Designing a minibinder for an Alteromonas SapC family protein

The site on this Alteromonas SapC family protein posed a mixed chemical problem: a strand offering backbone hydrogen bonds lay beside loops bearing aromatic and acidic side chains. A binder had to cover the greasy surfaces without stranding the polar groups among them. All structures and binding effects described here were computed, not measured.

Target sequence: MSSYTPLDSQAHRNLRIKVDKNFGHSAEFNLVSLGFNEIASIAGCMPIVVTANDTNHSHTLAAVVGWPEFGNVYCSDTEWMGHAVPLSSQSYPFNYAVEQDKLTVLFDEDSPLVSNNSSEGASALFASDGSPSASLKQYQSMLSNLASGSQQASAFIQL

Starting binder, 94 residues: SSFRVEFFIVALRGVRTYLRKILNKAEANNITIDEFLDLFSDAFDDDFDGEDERERFREVLEALRDDEDDDEDSEAVKDELAFFLIKKLIDKAN

A model of the two together, with the target as the first chain:
Amino acid sequence: MSSYTPLDSQAHRNLRIKVDKNFGHSAEFNLVSLGFNEIASIAGCMPIVVTANDTNHSHTLAAVVGWPEFGNVYCSDTEWMGHAVPLSSQSYPFNYAVEQDKLTVLFDEDSPLVSNNSSEGASALFASDGSPSASLKQYQSMLSNLASGSQQASAFIQL
Amino acid sequence: SSFRVEFFIVALRGVRTYLRKILNKAEANNITIDEFLDLFSDAFDDDFDGEDERERFREVLEALRDDEDDDEDSEAVKDELAFFLIKKLIDKAN
């Protein structure tokens, strides 16, 4: 079970994120959520379905990536086996929460991609002055696109 | 909270690619098409039509295993059966 916590520039000043080559965190998933803007790129690679959240009566788009007995059939030990990767898989180990129209960046502190040293392939999240690095800005952009794409998908389905 | 699949949108190219990867995974685990279809058996209806559905699914899966490119008419038949199989997979996962 993932342990998501808010990203903090002081508590997590020295965190680094490794390059994700196989998206192994998704190895046991059968469905992965999609934003509206991803439909064209994903449609040639994996089936797209509508899912319903009975708790809040909302609908979202999802890619079918797996089967219960096999797990994610696009994921291997070394690489991703498709020409497209869902954006939510690319944004891992980060996620987001929205409260009162404000987006909070969360991250999975148990992720094997998270590091505290300059190991090969790991990029810093914060500069020495505590400002976001280029890497963190890229993840923030991904999360913003996820949030807007999810809202657009929900609105489209309601029509 | 819980999620359930209420509606189904399937891209034609994506369905075939997914099913081929399912077959590749089954072969890698030494699972025959018949053994794979047995995983579905609890999701099939108990009536006599279940045997006809199983044989249609076998034909689709064998065609996907053996076939690289088809014309559009052949794909339409395969897509109809593949949509049903995907629906059963999703229902089982829920």
């Amino acid at each position: 079970m993932s342990s998501y916590t808010p990203l903090d520039s002081q508590a997590h000043r020295n965190l680094r994120i490794k390059v994700d080559k196989n998206f192994g965190h998704s190895a046991e998933f059968n469905l992965v959520s999609l934003g509206f803007n991803e439909i064209a790129s994903i449609a040639g690679c994996m089936p797209i379905v509508v899912t319903a959240n009975d708790t809040n009566h909302s609908h979202t788009l999802a890619a079918v990536v797996g089967w219960p007995e096999f797990g994610n059939v696009y994921c291997s030990d070394t690489e991703w086996m498709g020409h497209a990767v869902p954006l939510s898989s690319q944004s891992y180990p980060f996620n987001y929460a929205v409260e009162q129209d404000k987006l909070t960046v969360l991250f999975d502190e148990d992720s094997p991609l998270v590091s505290n040293n300059s190991s090969e392939g790991a990029s810093a999240l914060f500069a020495s002055d505590g400002s976001p690095s280029a890497s963190l800005k890229q993840y923030q952009s991904m999360l913003s696109n996820l949030a807007s794409g999810s809202q657009q998908a929900s609105a489209f389905i309601q029509l | 909270s819980s999620f359930r699949v209420e509606f189904f949108i399937v891209a034609l190219r994506g369905v075939r690619t997914y099913l081929r990867k399912i077959l590749n995974k089954a072969e890698a685990n030494n699972i025959t098409i018949d053994e794979f279809l047995d995983l579905f058996s609890d999701a099939f209806d108990d009536d006599f039509d279940g045997e006809d559905e199983r044989e249609r699914f076998r034909e689709v899966l064998e065609a996907l295993r053996d076939d690289e490119d088809d014309d559009e008419d052949s794909e339409a038949v395969k897509d109809e059966l593949a949509f049903f199989l995907i629906k059963k997979l999703i229902d089982k996962a829920n």

The binder began with its first strand paired along the target's Ile48 to Ala52, its first helix across the neighbouring loops, and its second and fourth helices against the target's Trp67. Each step mutated the running best.

1. Under Tyr18 to Arg and Phe36 to Trp, predicted binding was far worse. Tyr18, in the first helix, had rested on the target's Pro47, Val64, Gly66 and Val73 and hydrogen-bonded to the Gly66 backbone, while Phe36 only grazed the target. No reliable pose emerged. A charge probably suited that nonpolar patch poorly, though the bulkier Trp36 may have contributed.

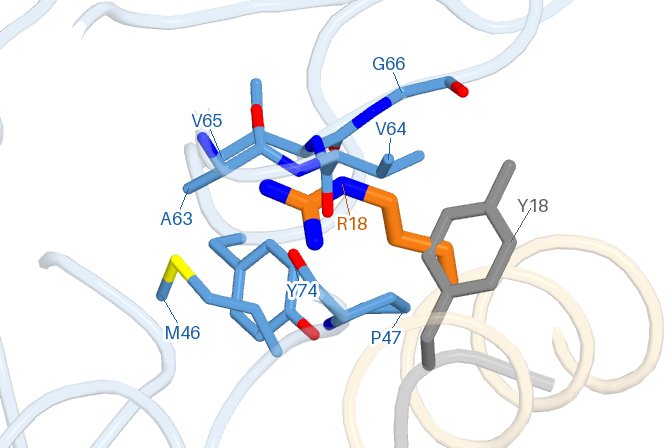
Tyr18 to Arg laid onto the earlier pose, with the old side chain gray, the new one orange, and target residues including Pro47, Val64 and Gly66 blue. In every panel, a dashed line is a polar contact in that particular model; the description keeps to bonds found in a majority of the models.

2. Thr17 to Ala with Ile22 to Thr amounted to a predicted downgrade. Both first-helix positions kept their target partners, Cys45 for the former and Trp67 and Phe70 for the latter. A polar threonine may have sat poorly against aromatic rings, but the contacts showed no clear cause.

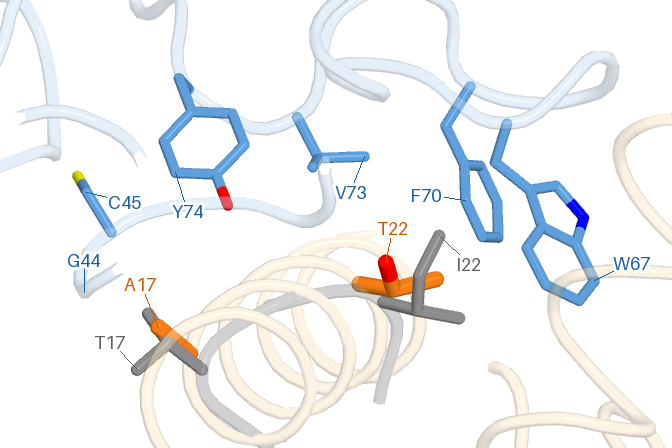
Ile22 to Thr and Thr17 to Ala, with the target's Cys45, Trp67 and Phe70.

3. Next came Arg4 to Ala and Ile90 to Ser, and predicted affinity was maintained. Position 4, just before the strand, lost its backbone bond to the target's Ala52 and its salt bridge to Asp54. The pose shifted, and Ser90 in the fourth helix settled on the target's Val49. The salt bridge seemed dispensable, but the variant was not kept.

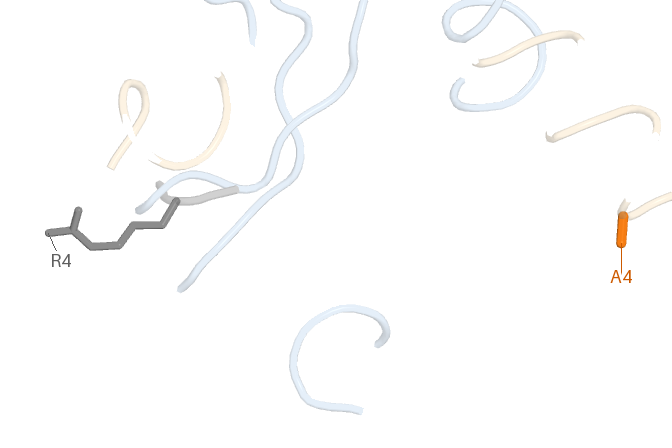
Arg4 to Ala, with the old binder laid onto the new pose and no target residue near enough to draw.

4. By the model's reckoning, the Glu6 to Asp, Ile22 to Ala variant bound about as well as the running best. The shorter acid on the strand lost the hydrogen bond to the target's His59, and Ala22 kept Trp67 but not Phe70. The binder's Tyr18 spread onto the target's Val65 and Trp67, perhaps compensating. Neither mutation was retained.

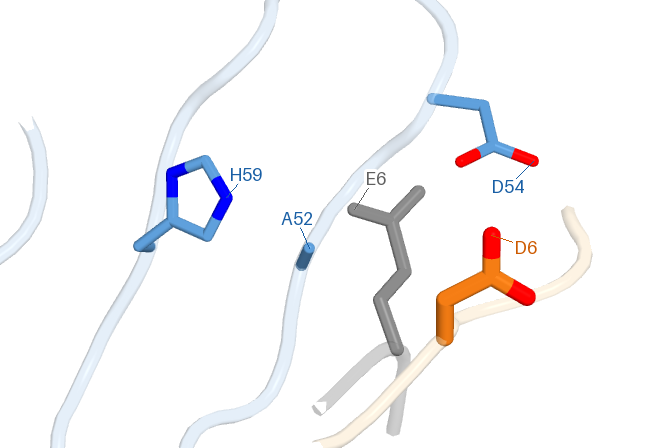
Glu6 to Asp beside the target's Ala52, Asp54 and His59.

5. With Arg13 to Glu and Leu89 to Ile, predicted binding was better. Glu13, in the loop after the strand, lay against the target's Gly44, which arginine had only brushed. In the fourth helix, Leu89 had touched the target's Trp67, and Ile89 reached Asn30, Leu31 and Pro68 too. The branched side chain may have fitted better, though either mutation could have been responsible. Both were carried forward.

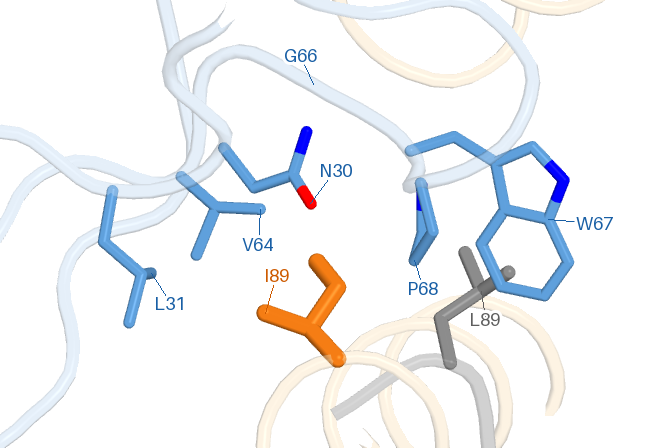
Leu89 to Ile near the target's Asn30, Leu31, Trp67 and Pro68, with the old binder laid onto the new pose.

6. Ile31 to Arg, Lys88 to Leu and Lys92 to Ile together were a downgrade in modelled binding. Loop residue 31 traded packing on the target's Phe70 for a salt bridge to Glu69. Leu88 left the target's Trp67, while position 92 moved onto it from Pro68. The binder's Leu85 and Ile86 also lost their packing, which the new salt bridge apparently could not offset.

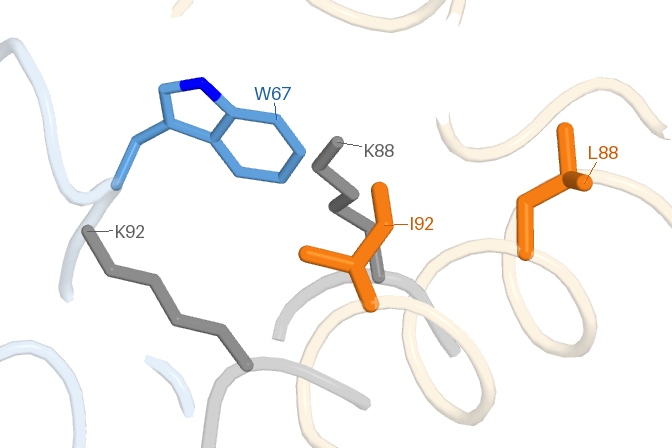
Lys92 to Ile and Lys88 to Leu by the target's Trp67, with the old binder laid onto the new pose.

7. After Ile86 to Phe and Ile89 to Val, predicted affinity worsened. Phe86 kept the target's Val64 but exchanged Val49 for Pro47, and the smaller Val89 held only Trp67. The binder's Phe36, Leu85 and Lys88 came off that tryptophan, suggesting that the fourth helix had seated less well.

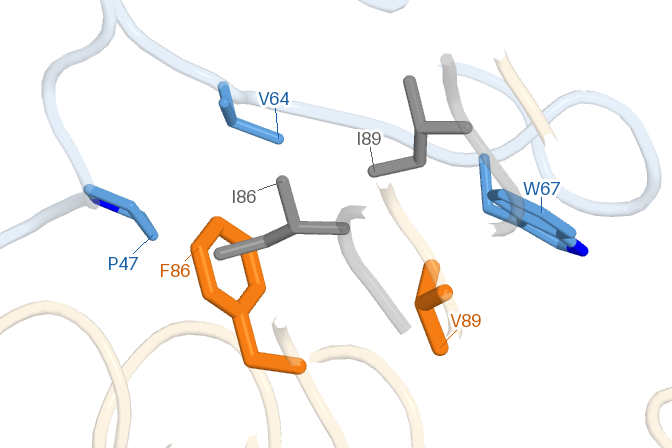
Ile89 to Val and Ile86 to Phe with the target's Pro47, Val64 and Trp67, the old binder laid onto the new pose.

8. The variant with Glu6 to Tyr, Tyr18 to Ser and Lys88 to Ile was computed to bind far more weakly than the running best. It found no convincing pose. Serine was probably too short to replace the ring at 18, but the mutations also removed side chains that had met the target's His59 and Trp67.

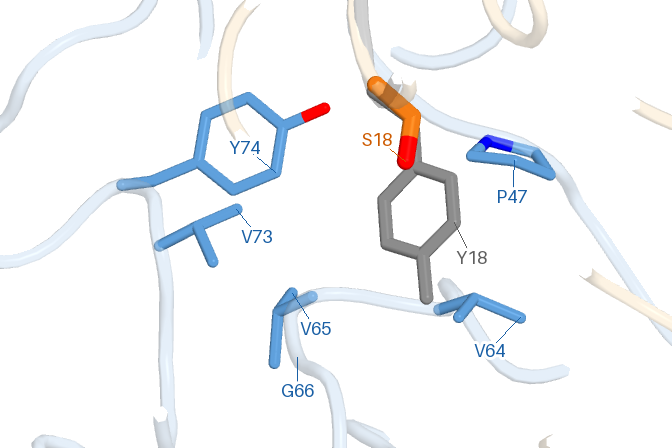
Tyr18 to Ser among the target's Pro47, Val64, Gly66 and Val73.

9. Under Phe8 to Arg, Gly14 to Thr and Tyr18 to Leu, expected binding was far worse. The complex could not be modelled with confidence. Phe8 had covered the target's Pro47 and Val49, and Gly14 had bonded backbone to backbone with Ala43. A charge on the strand, crowding at 14 and the missing tyrosine were all plausible causes.

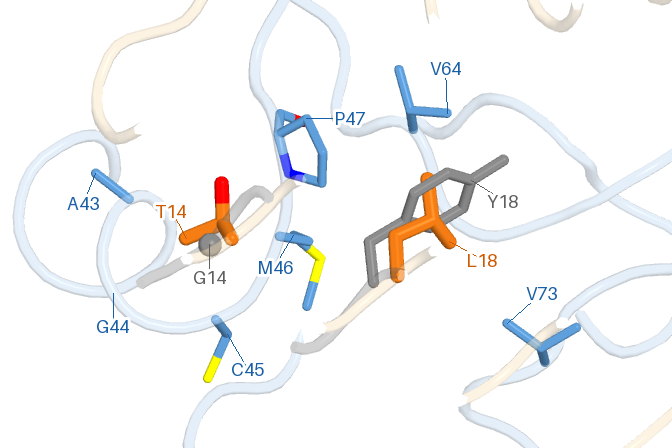
Tyr18 to Leu and Gly14 to Thr near the target's Ala43, Pro47 and Val64.

10. Phe8 to His with Leu85 to Arg came out as a large predicted downgrade. His8 lost the target's Pro47 and Val49 and merely skimmed Ile48, while Arg85 gave up Trp67. Both mutations put polar groups where hydrophobic ones had packed, which probably explained the loss.

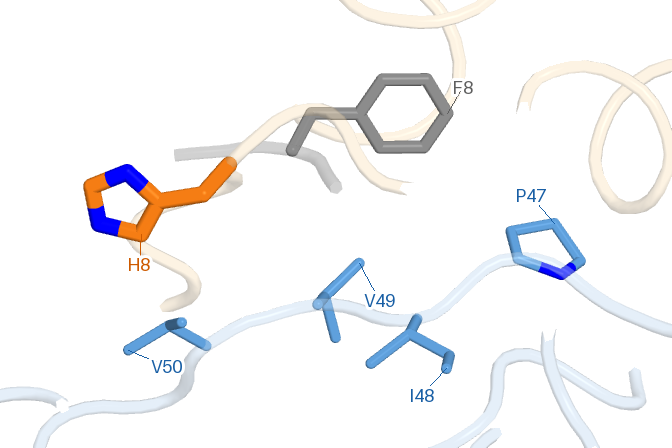
Phe8 to His beside the target's Pro47, Ile48, Val49 and Val50.

11. Then came Lys25 to Arg and Lys88 to Arg, and predicted affinity improved. Arg25, in the first helix, still lay on the target's Phe70 and Val73 but added hydrogen bonds to the backbone of Phe70, Asn72 and Cys75. Arg88 stayed on Trp67 and formed a salt bridge with the target's Glu69. The broad guanidinium groups seemingly reached acceptors that lysine had missed. Both were kept.

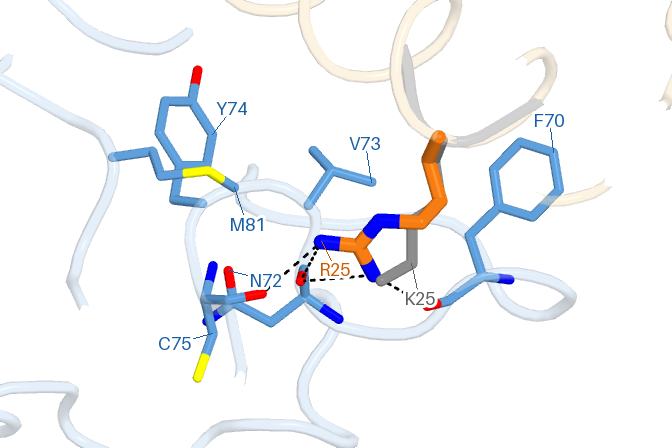
Lys25 to Arg with the target's Phe70, Asn72, Val73 and Cys75.

12. In the model, the Val10 to Ile, Ile86 to Thr variant was a far weaker binder than the running best. Strand position 10 made no lasting contact before or after. Thr86 lost the target's Val49 and Val64, and the binder's Arg88 slipped off Trp67, so the smaller, polar residue at 86 was the likelier cause.

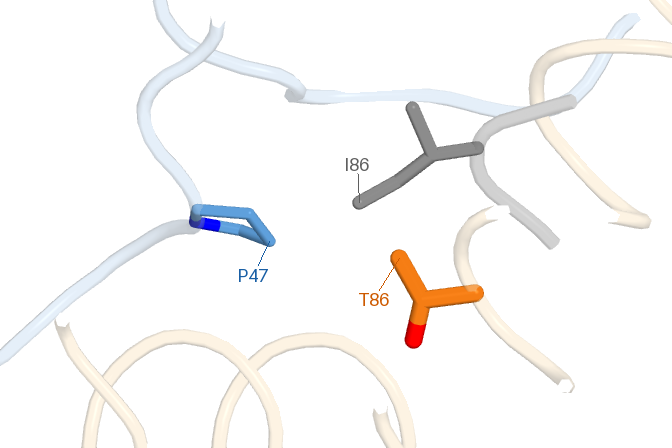
Ile86 to Thr near the target's Pro47, with the old binder laid onto the new pose.

13. With Arg4 to Asp and Tyr18 to Phe, predicted binding was far worse. Phe18 preserved the ring's packing but had no hydroxyl for the target's Gly66 backbone. Asp4 kept its backbone bond to the target's Ala52 but lost the salt bridge to Asp54. Since step 3 had tolerated losing that bridge, suspicion fell on the hydroxyl, although repulsion between the aspartates remained possible.

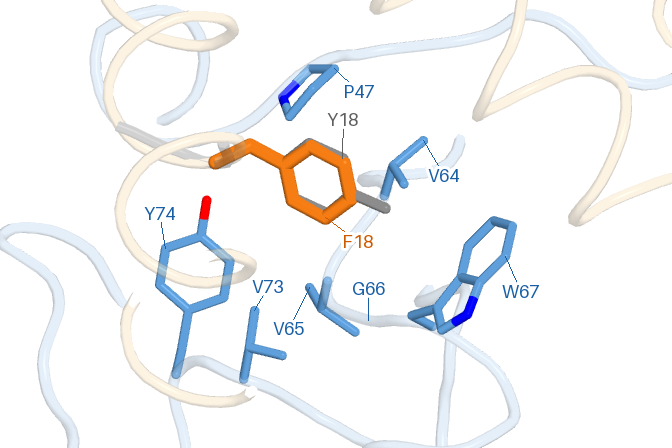
Tyr18 to Phe among the target's Pro47, Val64, Gly66 and Val73.

14. Tyr18 to Asn with Arg25 to Tyr proved a large downgrade in computed binding. No dependable pose was found. Asparagine could donate a hydrogen bond but lacked tyrosine's reach and ring, and Tyr25 was unlikely to reproduce arginine's bonds to the target's loop backbone.

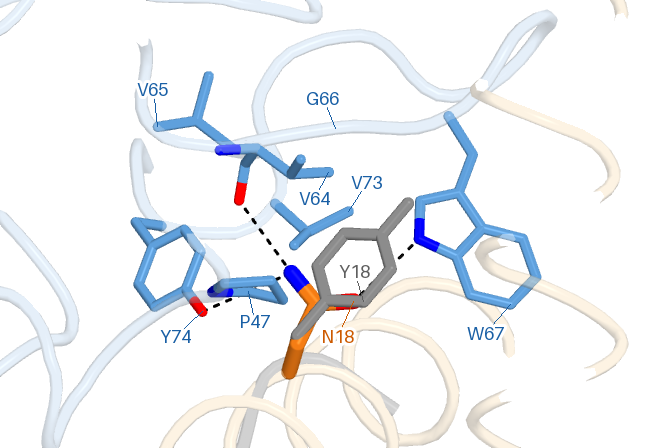
Tyr18 to Asn with the target's Pro47, Val64, Gly66 and Val73.

15. Following Arg4 to Trp, Lys21 to Glu and Leu39 to Ala, predicted affinity worsened. Trp4 replaced the salt bridge to the target's Asp54 with packing and a hydrogen bond, and Ala39 lost a marginal touch on Trp67. In the first helix, Glu21 kept the target's Val73 and Tyr74 but lost Met81, whose backbone carbonyl a carboxylate cannot donate to. That may have loosened the helix, as the binder's Tyr18 and Ile22 both left Val73.

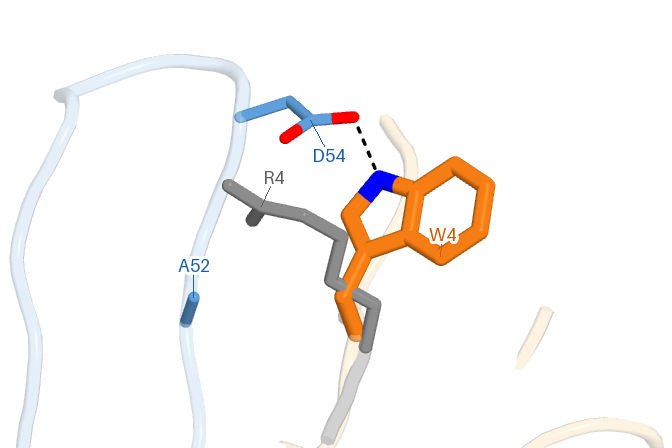
Arg4 to Trp beside the target's Ala52 and Asp54.

16. The variant with Val5 to Ile, Ile9 to Val and Thr17 to Pro was modelled as a stronger binder than the running best. Pro17 stayed on the target's Cys45, Ile5 made only glancing contact, and Val9 lost its backbone bond and packing with Ile48. The strand, however, slid in register: the binder's Arg4 now paired with the target's Asp54, and Glu6 with Ala52. That pairing may have brought the gain, though no single mutation could be credited. All three were carried forward.

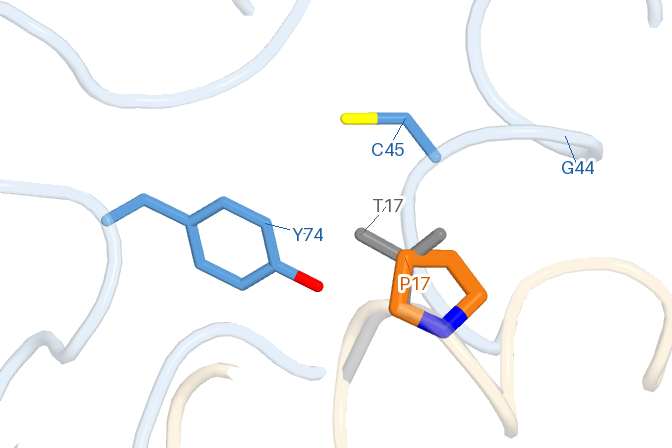
Thr17 to Pro next to the target's Gly44, Cys45 and Tyr74.

17. Under Arg4 to Asp and Glu6 to Lys, predicted binding was essentially unaffected. Asp4 lost the backbone bond to the target's Asp54, while Lys6 kept its own to Ala52 and removed a like charge near Asp54. The effects may have cancelled, and the running best stood.

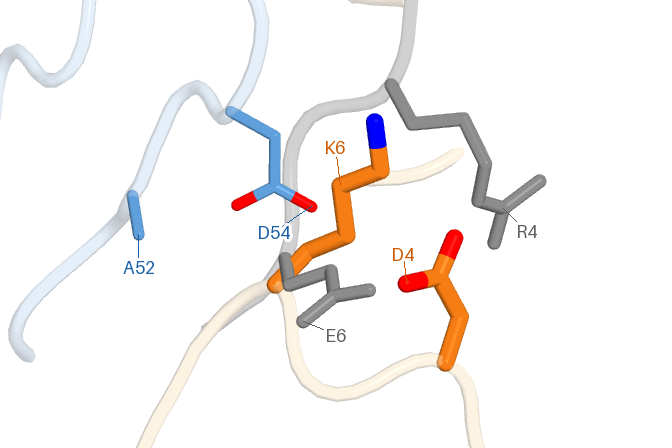
Glu6 to Lys and Arg4 to Asp by the target's Ala52 and Asp54.

The best design came from step 16 and carried the mutations of steps 5, 11 and 16. It was predicted to bind far better than the start, with a confidently modelled interface.

Final binder: SSFRIEFFVVALEGVRPYLRKILNRAEANNITIDEFLDLFSDAFDDDFDGEDERERFREVLEALRDDEDDDEDSEAVKDELAFFLIKRIIDKAN

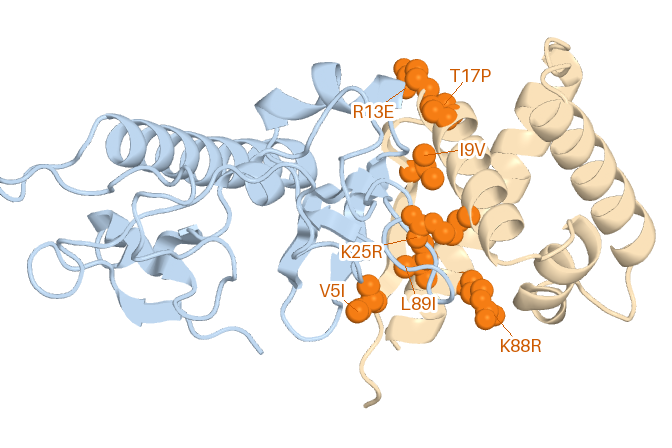
The final complex, with the target pale blue, the binder pale orange, and side chains that differ from the start as orange spheres.

For this target, the predictions favored a binder strand paired along its Ile48 to Asp54, with Phe8 and Val10 supplying hydrophobic cover. In the first helix they favored Tyr18, with its ring on the target's Pro47 and Val64 and its hydroxyl at Gly66. Every variant lacking it fared far worse, though each carried other mutations. Lys21 and Arg25 supplied long hydrogen-bond donors for the target's loop backbone. The fourth helix did best with Leu85 on the target's Trp67, Ile86 on Val49 and Val64, Ile89 on Leu31 and Pro68, and Arg88 bridging Trp67 and Glu69. Side chains at binder positions 4 and 6 appeared more forgiving. The combinations to avoid were those that replaced Tyr18, put polar residues at 8, 85 or 86, reversed the charge at 21, or changed the bulk of the isoleucines at 86 and 89.